# Shaping a minibinder for an actinomycete isoprenyl transferase

The binder covers a patch of this isoprenyl transferase where two stretches of chain, each part loop and part helix, lie side by side. One offers leucine, proline and phenylalanine flanked by arginines. The other offers mostly small nonpolar residues, with further arginines and a glutamine. Every structure here is computed, and every conclusion about binding rests on those predictions rather than on measurement.

Target sequence: MAVILDGNRRWAAEHRLPLFAAYRAGAVRVHELAGWCEQAGITFVTVWALSRDNLRRAPAVVRQITGAVTAGLQTMASTRRWRIRIIGAMDELRPEDARTLREITEQTRHIQGITLNVAVAYSGRDDIVSAVRSLIRSDGAGGGAVTEDRLARHLSTAGQPDVDLVIRTSGEQRLSGFMVWQVAEAELYFTDTAWPDFDHHSFDAALRWYHGRHRRFGR

Starting minibinder, 65 residues: MLKKLYELVLSAKNPEEFYERFNIFVDWADDNFDDDDFDEEEFSESMKELMALFEKLLAEEKESF

Computed backbone of the complex, before any changes:
């Protein structure tokens, strides 16, 4: 499963709250999502937590947003229930945030159970380009044939299955470059609900819709 | 401009006033943070103080219920 977490700005405006309050609420919702996925038998979950646009703001504003996200992930890591991996351009974060995310990754790397991938400054095109560069480096000047399987082993999600279901919140009906390779055959579920309002009922509705399309024999 | 907008937000009496004034302050910062004369240290310190005010205003509102 993959989720594009959209609507924090809209949610903040509707509630007349600062944007960082929406990111706090959204972080609690990501924690709940991991629990819902565990109960549903979903073993790989990817969330798009921070876009590059989220990072192109005044540094102290960015600190508030990234602080809410990293605090939420630290809370999840402290439960020792789920493996947390970071994908995307972690080097575009402040050194402190990047260090915290690496510590979360290390703290949770050996946990059995679901894997939560958290995308930060992620671009699906950059993921593919980086995978090609990695493949070329591993093979030298004249390595073996370039195949889908070989390229997939160099993606940020190497060793994980392709995505079966993408959910996008807050009404936009596009992927915006999210996980371009991994979602090639995915079912796409779009909802008008903002991410902080995406509750267990919303999650169950998305899964029921997905199973109706695959008649319970999907991936 | 920073000092004037900071004082405007600091004078907020409740979370709704804070929200409206804080957005003006942040929008100004987002439009100006690349300017050579933008004082990032002053802005960062102001943000810390405004976050503390926000938490205080939320606590006071909860005590009213």
């Amino acid at each position: 499963m993959a989720v594009i977490l959209d609507g924090n700005r809209r949610w903040a405006a509707e509630h007349r709250l600062p944007l960082f309050a929406a990111y706090r609420a959204g972080a609690v919702r990501v924690h709940e999502l991991a629990g819902w996925c565990e109960q549903a038998g979903i073993t790989f979950v990817t969330v798009w937590a921070l876009s590059r646009d989220n990072l192109r703001r005044a540094p102290a504003v960015v600190r508030q947003i990234t602080g809410a996200v990293t605090a939420g992930l630290q809370t999840m890591a402290s439960t020792r229930r789920w493996r947390i991996r970071i994908i995307g351009a972690m080097d575009e974060l402040r050194p402190e945030d990047a260090r915290t995310l690496r510590e979360i990754t290390e703290q949770t790397r050996h946990i059995q159970g679901i894997t939560l991938n958290v995308a930060v400054a992620y671009s699906g095109r950059d993921d593919i380009v980086s995978a090609v560069r990695s493949l070329i480096r591993s093979d030298g000047a004249g390595g073996g044939a370039v195949t889908e399987d070989r390229l997939a082993r160099h993606l940020s999600t190497a060793g994980q299955p392709d995505v079966d279901l993408v959910i996008r919140t807050s009404g936009e009906q596009r992927l915006s470059g999210f996980m371009v390779w991994q979602v090639a055959e995915a079912e796409l579920y779009f909802t008008d609900t903002a991410w902080p309002d995406f509750d267990h009922h919303s999650f169950d509705a998305a899964l029921r819709w997905y199973h109706g399309r695959h008649r319970r024999f999907g991936r | 401009m920073l000092k004037k907008l900071y004082e405007l937000v600091l004078s907020a009496k409740n979370p709704e006033e804070f929200y409206e004034r804080f957005n003006i302050f942040v929008d100004w910062a987002d439009d100006n943070f690349d300017d050579d004369d933008f004082d990032e240290e002053e802005f960062s310190e102001s943000m810390k103080e405004l976050m503390a005010l926000f938490e205080k205003l939320l606590a006071e509102e909860k005590e009213s219920f």

The binder meets the target through its second and third helices and the loop between them. Each candidate is made from the reference, meaning the best design so far, and compared with it. Edits always refer to binder residues.

## Helices 2 and 3

What does S44K, in helix 3, do to the starting design?

It is predicted to diminish binding. The binder's S44 makes a hydrogen bond to the target's R63, whereas the lysine version cannot be placed on the target with confidence. A likely reason is that a positive side chain now faces a positive arginine. The serine stays.

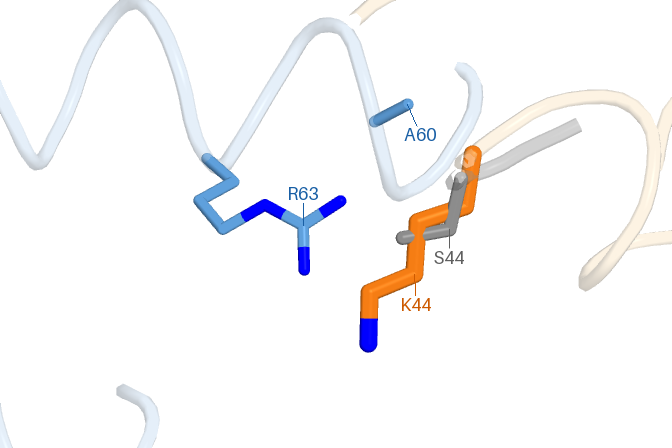
S44K beside the target's A60 and R63, with the old side chain in gray, the new one in orange and target residues in blue. In every panel, a dashed line is a polar contact in that particular model; the description keeps to bonds found in a majority of the models.

How does A29L fare in helix 2?

The edit is predicted to be harmful. The binder's A29 only grazes the target's A58, and with leucine no reliable complex emerges. There may be too little room for a larger side chain, though the contacts cannot confirm this. Alanine is retained.

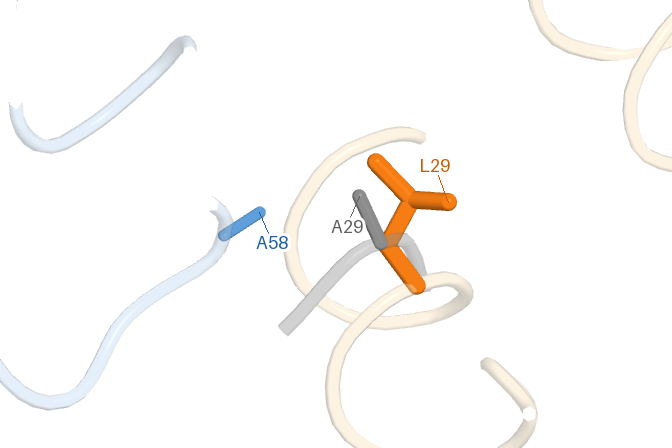
A29L near the target's A58, with the variant overlaid on the earlier design's pose.

What happens when E55D shortens an acidic side chain in helix 3?

The result is a large predicted gain. Both glutamate and aspartate form a salt bridge with the target's R24, but the surroundings change. The binder's F18, F22 and F54 gain contact with the target's F20, Q64 and A21, respectively. Meanwhile its D30 and F33 leave the target's R57, and D30 loses a hydrogen bond to the backbone of the target's A58. The shorter bridge may seat the aromatic side chains more snugly. This candidate becomes the reference.

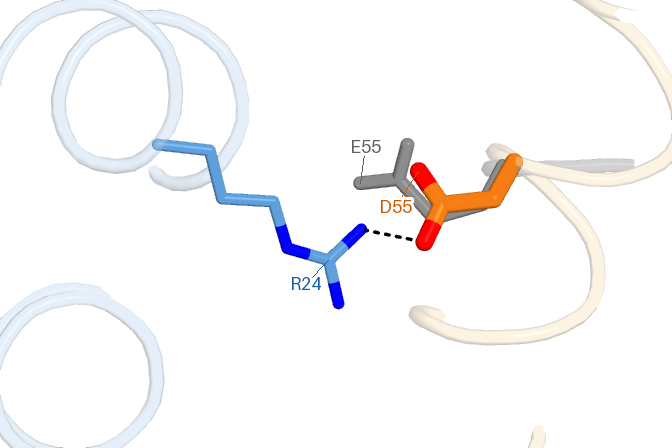
E55D and the target's R24, with the old binder overlaid on the new pose.

Does K62R, near the end of helix 3, make a difference?

It is predicted to boost binding. Neither lysine nor arginine holds a steady contact with the target. Elsewhere, the binder's M47 comes to rest against the target's R63, and its F54 loses touch with the target's L17. These shifts offer no clear explanation, so the effect may be indirect. R62 is carried forward.

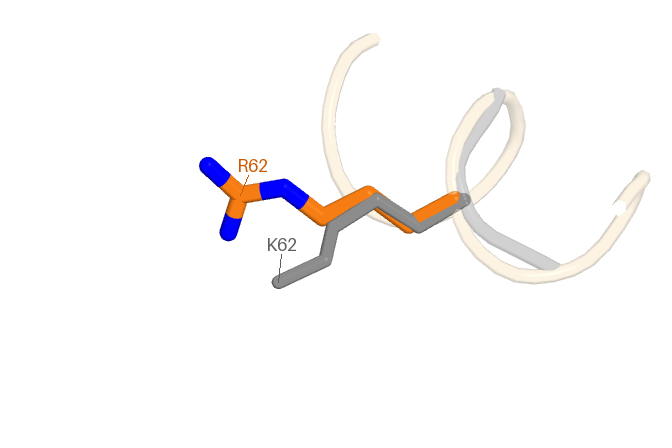
K62R, with no target residue close enough to be drawn.

What comes of pairing E16S in helix 2 with D55S in helix 3?

Together they bring a large predicted loss. In the reference, the binder's E16 and D55 form salt bridges with the target's R16 and R24. Serine has no charge to offer either arginine, and the candidate finds no dependable position on the target. The bridges probably help anchor the binder, although this pair of edits cannot show which matters more. Both acids stay.

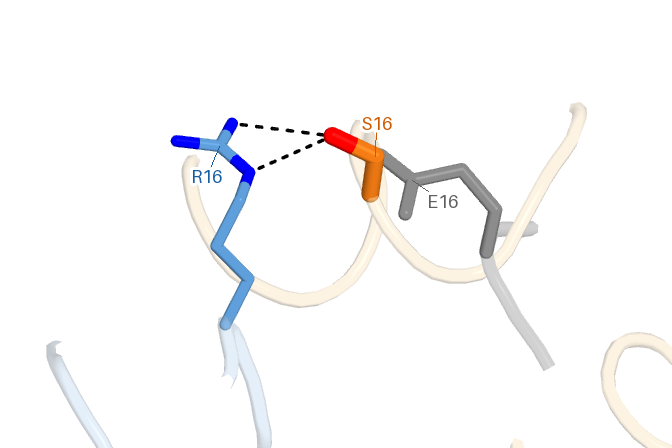
E16S, one of the paired edits, beside the target's R16.

How does a larger ring, F18W, fare in helix 2?

It is predicted to diminish binding sharply. The binder's F18 lies against the target's P18 and F20, while the tryptophan version yields no trustworthy arrangement of the two proteins. The bulkier double ring may not fit this nonpolar spot, or may disturb the binder's own packing. Phenylalanine is kept.

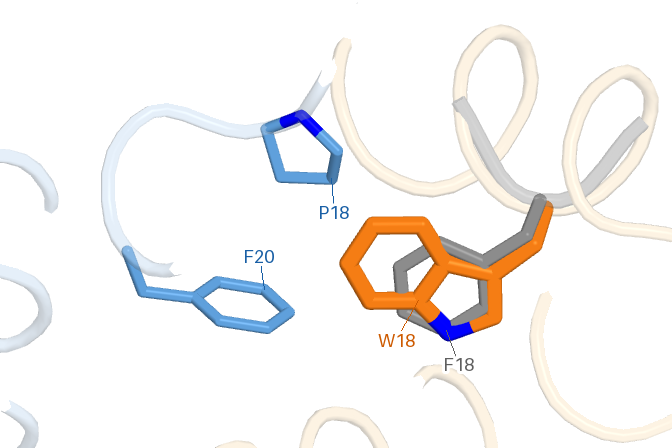
F18W near the target's P18 and F20, with the variant overlaid on the earlier design's pose.

## Helix 3 and the loop before it

What do S44D and M51Q do together?

The pair is predicted to be helpful. The binder's S44, by now hydrogen-bonded to the target's R94, becomes an aspartate that forms salt bridges with both R63 and R94. The binder's M51 touches the target's F20 and G67 and has a backbone hydrogen bond with R24. Glutamine gives up G67 but still meets F20 and hydrogen-bonds to R24.

The target's R63 also gains a salt bridge from the binder's E40 and contact with F33, while losing M47. The binder's F54 returns to the target's L17. An acid between arginines makes chemical sense and fits the earlier result with lysine, but neither edit can be credited alone. Both enter the reference.

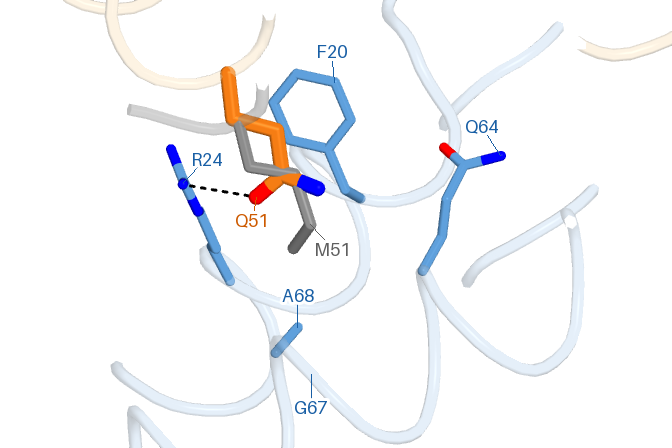
M51Q, one of the paired edits, among the target's F20, R24, Q64, G67 and A68.

What follows from F54L, further along helix 3?

A large loss is predicted. The binder's F54 spans the target's L17, P18, F20 and A21, whereas leucine reaches only F20. Helix 2 makes new contacts with the target's P18, A21 and Q64, but the binder's E16 loses its bridge to the target's R16, and its F18 leaves the target's P18 and F20. A broad ring seems necessary to hold this end of the interface in place, and F54 remains.

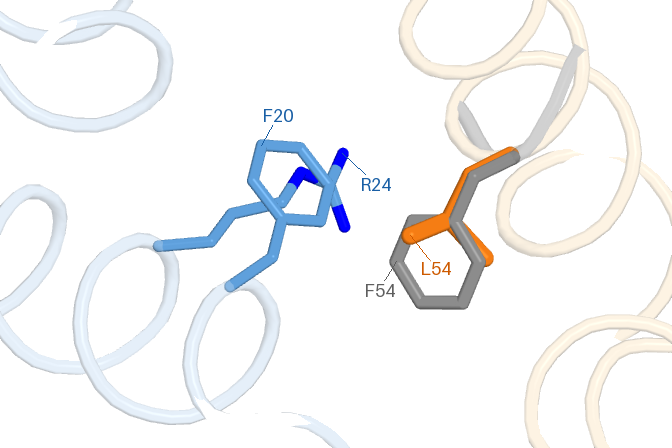
F54L near the target's F20 and R24, with the old binder overlaid on the new pose.

Does adding a hydroxyl through F33Y, in the loop, change anything?

The predicted effect is about neutral. The binder's F33 rests on the target's P59 and R63. Tyrosine keeps P59 and meets R63 through a hydrogen bond instead, while the binder's D30 also reaches P59. One interaction apparently substitutes for another, and the reference keeps phenylalanine.

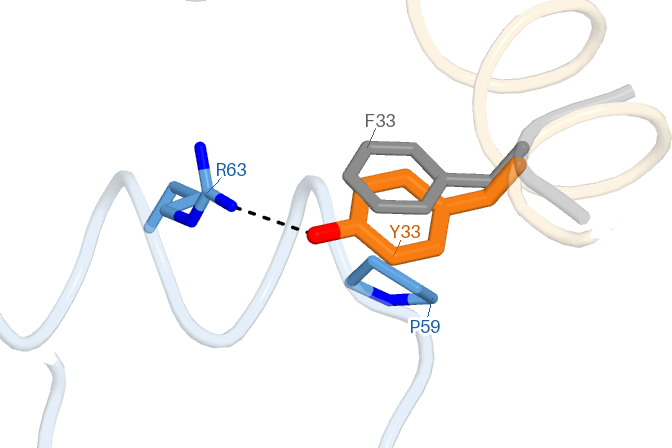
F33Y beside the target's P59 and R63.

## Helix 2 and its neighbours

What is the effect of D30S, late in helix 2?

It is predicted to be harmless, though no improvement. The binder's D30 touches the target's A58 and A60 and makes a hydrogen bond to the backbone of A60. Serine no longer packs against A60 but preserves that bond and the A58 contact, which suggests the charge is dispensable. The reference is unchanged.

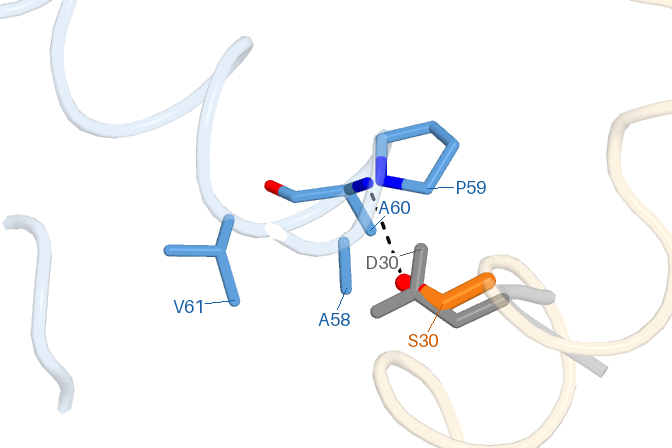
D30S beside the target's A58, P59, A60 and V61.

How does F22L in helix 2 combine with E40K in helix 3?

The combination is predicted to be very harmful. The binder's F22 covers the target's P18, F20 and Q64, and its E40 forms a salt bridge with R63. After the edits, the binding position is uncertain. Lysine could repel R63 and leucine could cover less surface, but their effects cannot be separated. Neither is adopted.

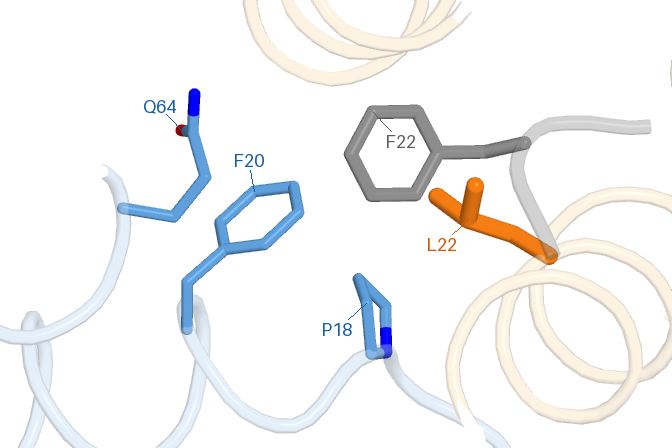
F22L, one of the paired edits, near the target's P18, F20 and Q64.

What about D30N, which swaps an acid for an amide?

Predicted binding stays about the same. Asparagine reproduces the aspartate's contacts with the target's A58 and A60, including the backbone hydrogen bond, although the binder's V26 slips off A60. As with serine, a neutral polar group appears sufficient. D30 stays in the reference.

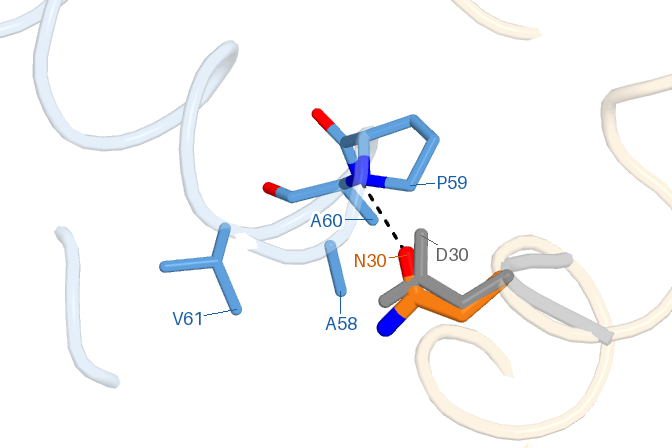
D30N beside the target's A58, P59, A60 and V61.

What happens with F22I in helix 2 and F54W in helix 3?

There is no clear predicted gain or loss. Isoleucine keeps the target's P18 but gives up F20 and Q64. Tryptophan covers the target's L17, P18, F20 and A21, just as phenylalanine does, which fits a preference for an aromatic ring at binder position 54. The edits may each be mild or may offset one another. Neither is carried forward.

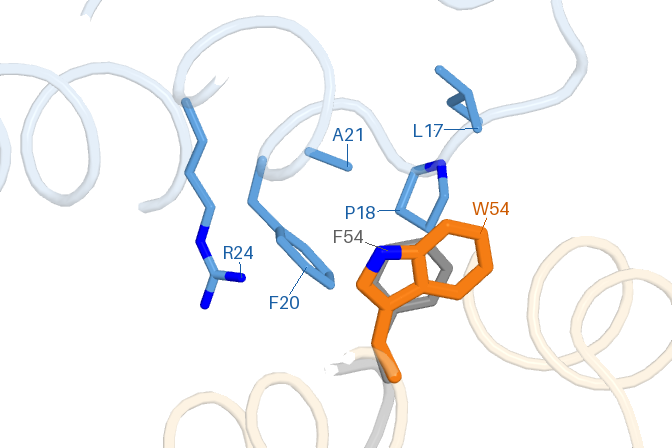
F54W, one of the paired edits, against the target's L17, P18, F20, A21 and R24.

How does the nonpolar edit D30I fare?

It gives a predicted loss. Isoleucine touches the target's A58 and V61, but cannot make the hydrogen bond to the A60 backbone that aspartate, serine and asparagine share. The binder's V26 also leaves A60, and its F33 moves from the target's R63 to A60. The missing hydrogen bond is the likeliest cause, and aspartate is retained.

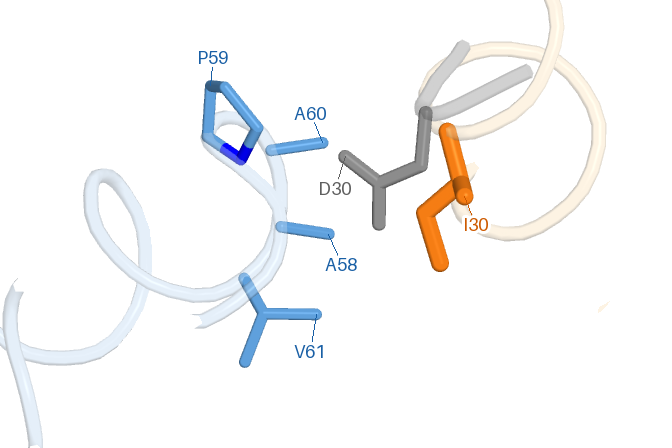
D30I beside the target's A58, P59, A60 and V61.

What does F22Y do in helix 2?

It is predicted to leave binding much as it is. Tyrosine preserves the phenylalanine's contacts with the target's P18, F20 and Q64 and adds a hydrogen bond to Q64. That bond may only repay the cost of taking the hydroxyl out of water. The reference keeps F22.

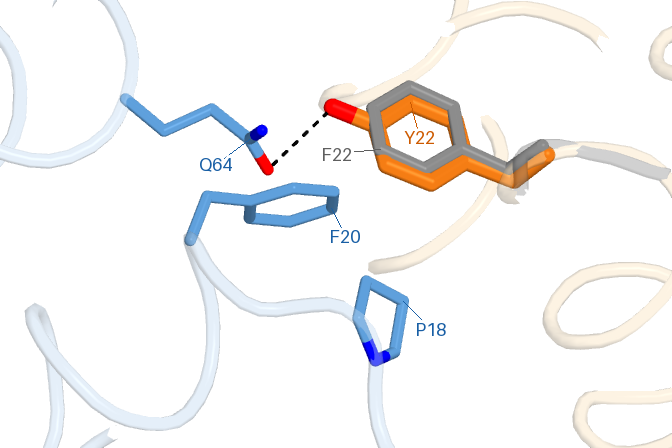
F22Y against the target's P18, F20 and Q64.

Does shrinking a helix 2 side chain with V26A matter?

The edit is predicted to be harmless, without being helpful. The binder's V26 sits against the target's A60, which alanine only brushes, and the binder's F33 loses the target's R63. Valine's contact seems to contribute little, but with nothing gained it stays.

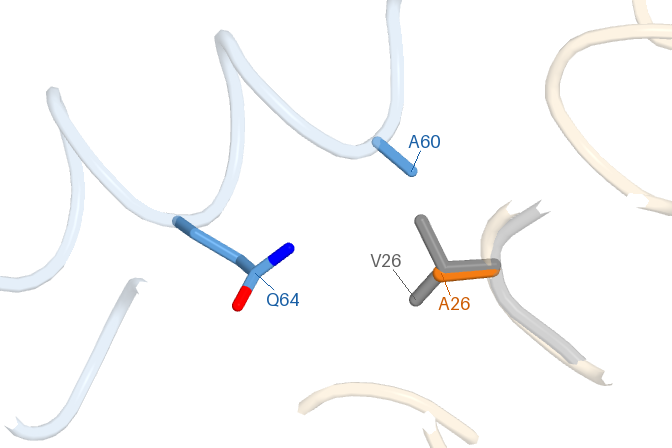
V26A near the target's A60 and Q64.

And what does enlarging it with V26L do?

This is predicted to diminish binding. Despite its size, leucine makes only glancing contact with the target's A60 and Q64. The binder's F33 again leaves the target's R63, but it does so with alanine too, so that cannot by itself explain the difference. The longer side chain probably fits the space poorly. Valine is kept.

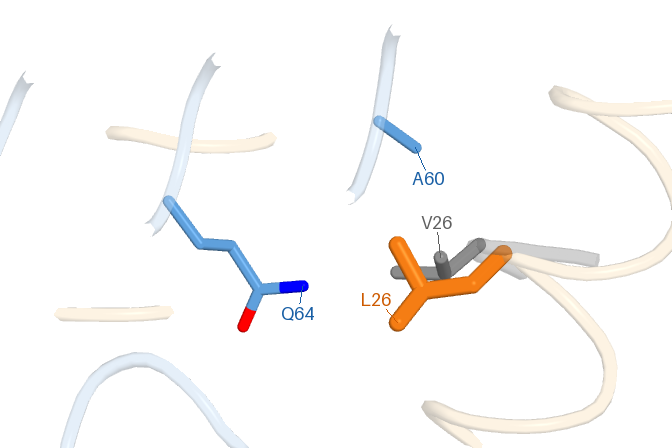
V26L near the target's A60 and Q64.

## What this target wants from a binder

The best design overall carries S44D, M51Q, E55D and K62R. Its interface is modelled with confidence, and it is predicted to bind far better than the starting design.

Final sequence: MLKKLYELVLSAKNPEEFYERFNIFVDWADDNFDDDDFDEEEFDESMKELQALFDKLLAEERESF

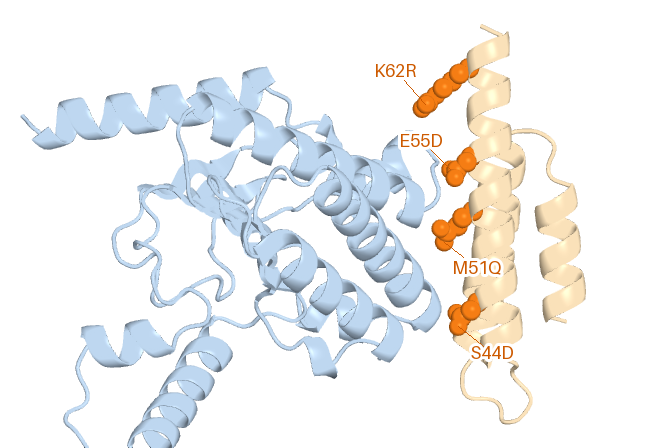
The final complex, with the target in pale blue, the binder in pale orange and side chains that differ from the start as orange spheres.

The predictions favor an aromatic cluster over the target's L17, P18, F20 and A21, built from the binder's F18, Y19, F22 and F54. Position 18 prefers phenylalanine to tryptophan, position 54 appears to need a ring, and position 22 accepts tyrosine.

Around that cluster, they favor acids facing arginines. The binder's E16 and E20 meet the target's R16, D55 meets R24, E40 meets R63, and D44 meets both R63 and R94. Aspartate does far better than glutamate at position 55. Q51, adopted alongside D44, hydrogen-bonds to the target's R24, while the binder's R62 is favored without any steady contact.

Near the target's A58 to A60, the models favor a polar side chain at binder position 30 that can bond to the backbone, small residues at 26 and 29, and either phenylalanine or tyrosine at 33. They argue against leucine at 26, 29 or 54, isoleucine at 30, lysine facing the target's R63, and removing the acids at 16 and 55 together.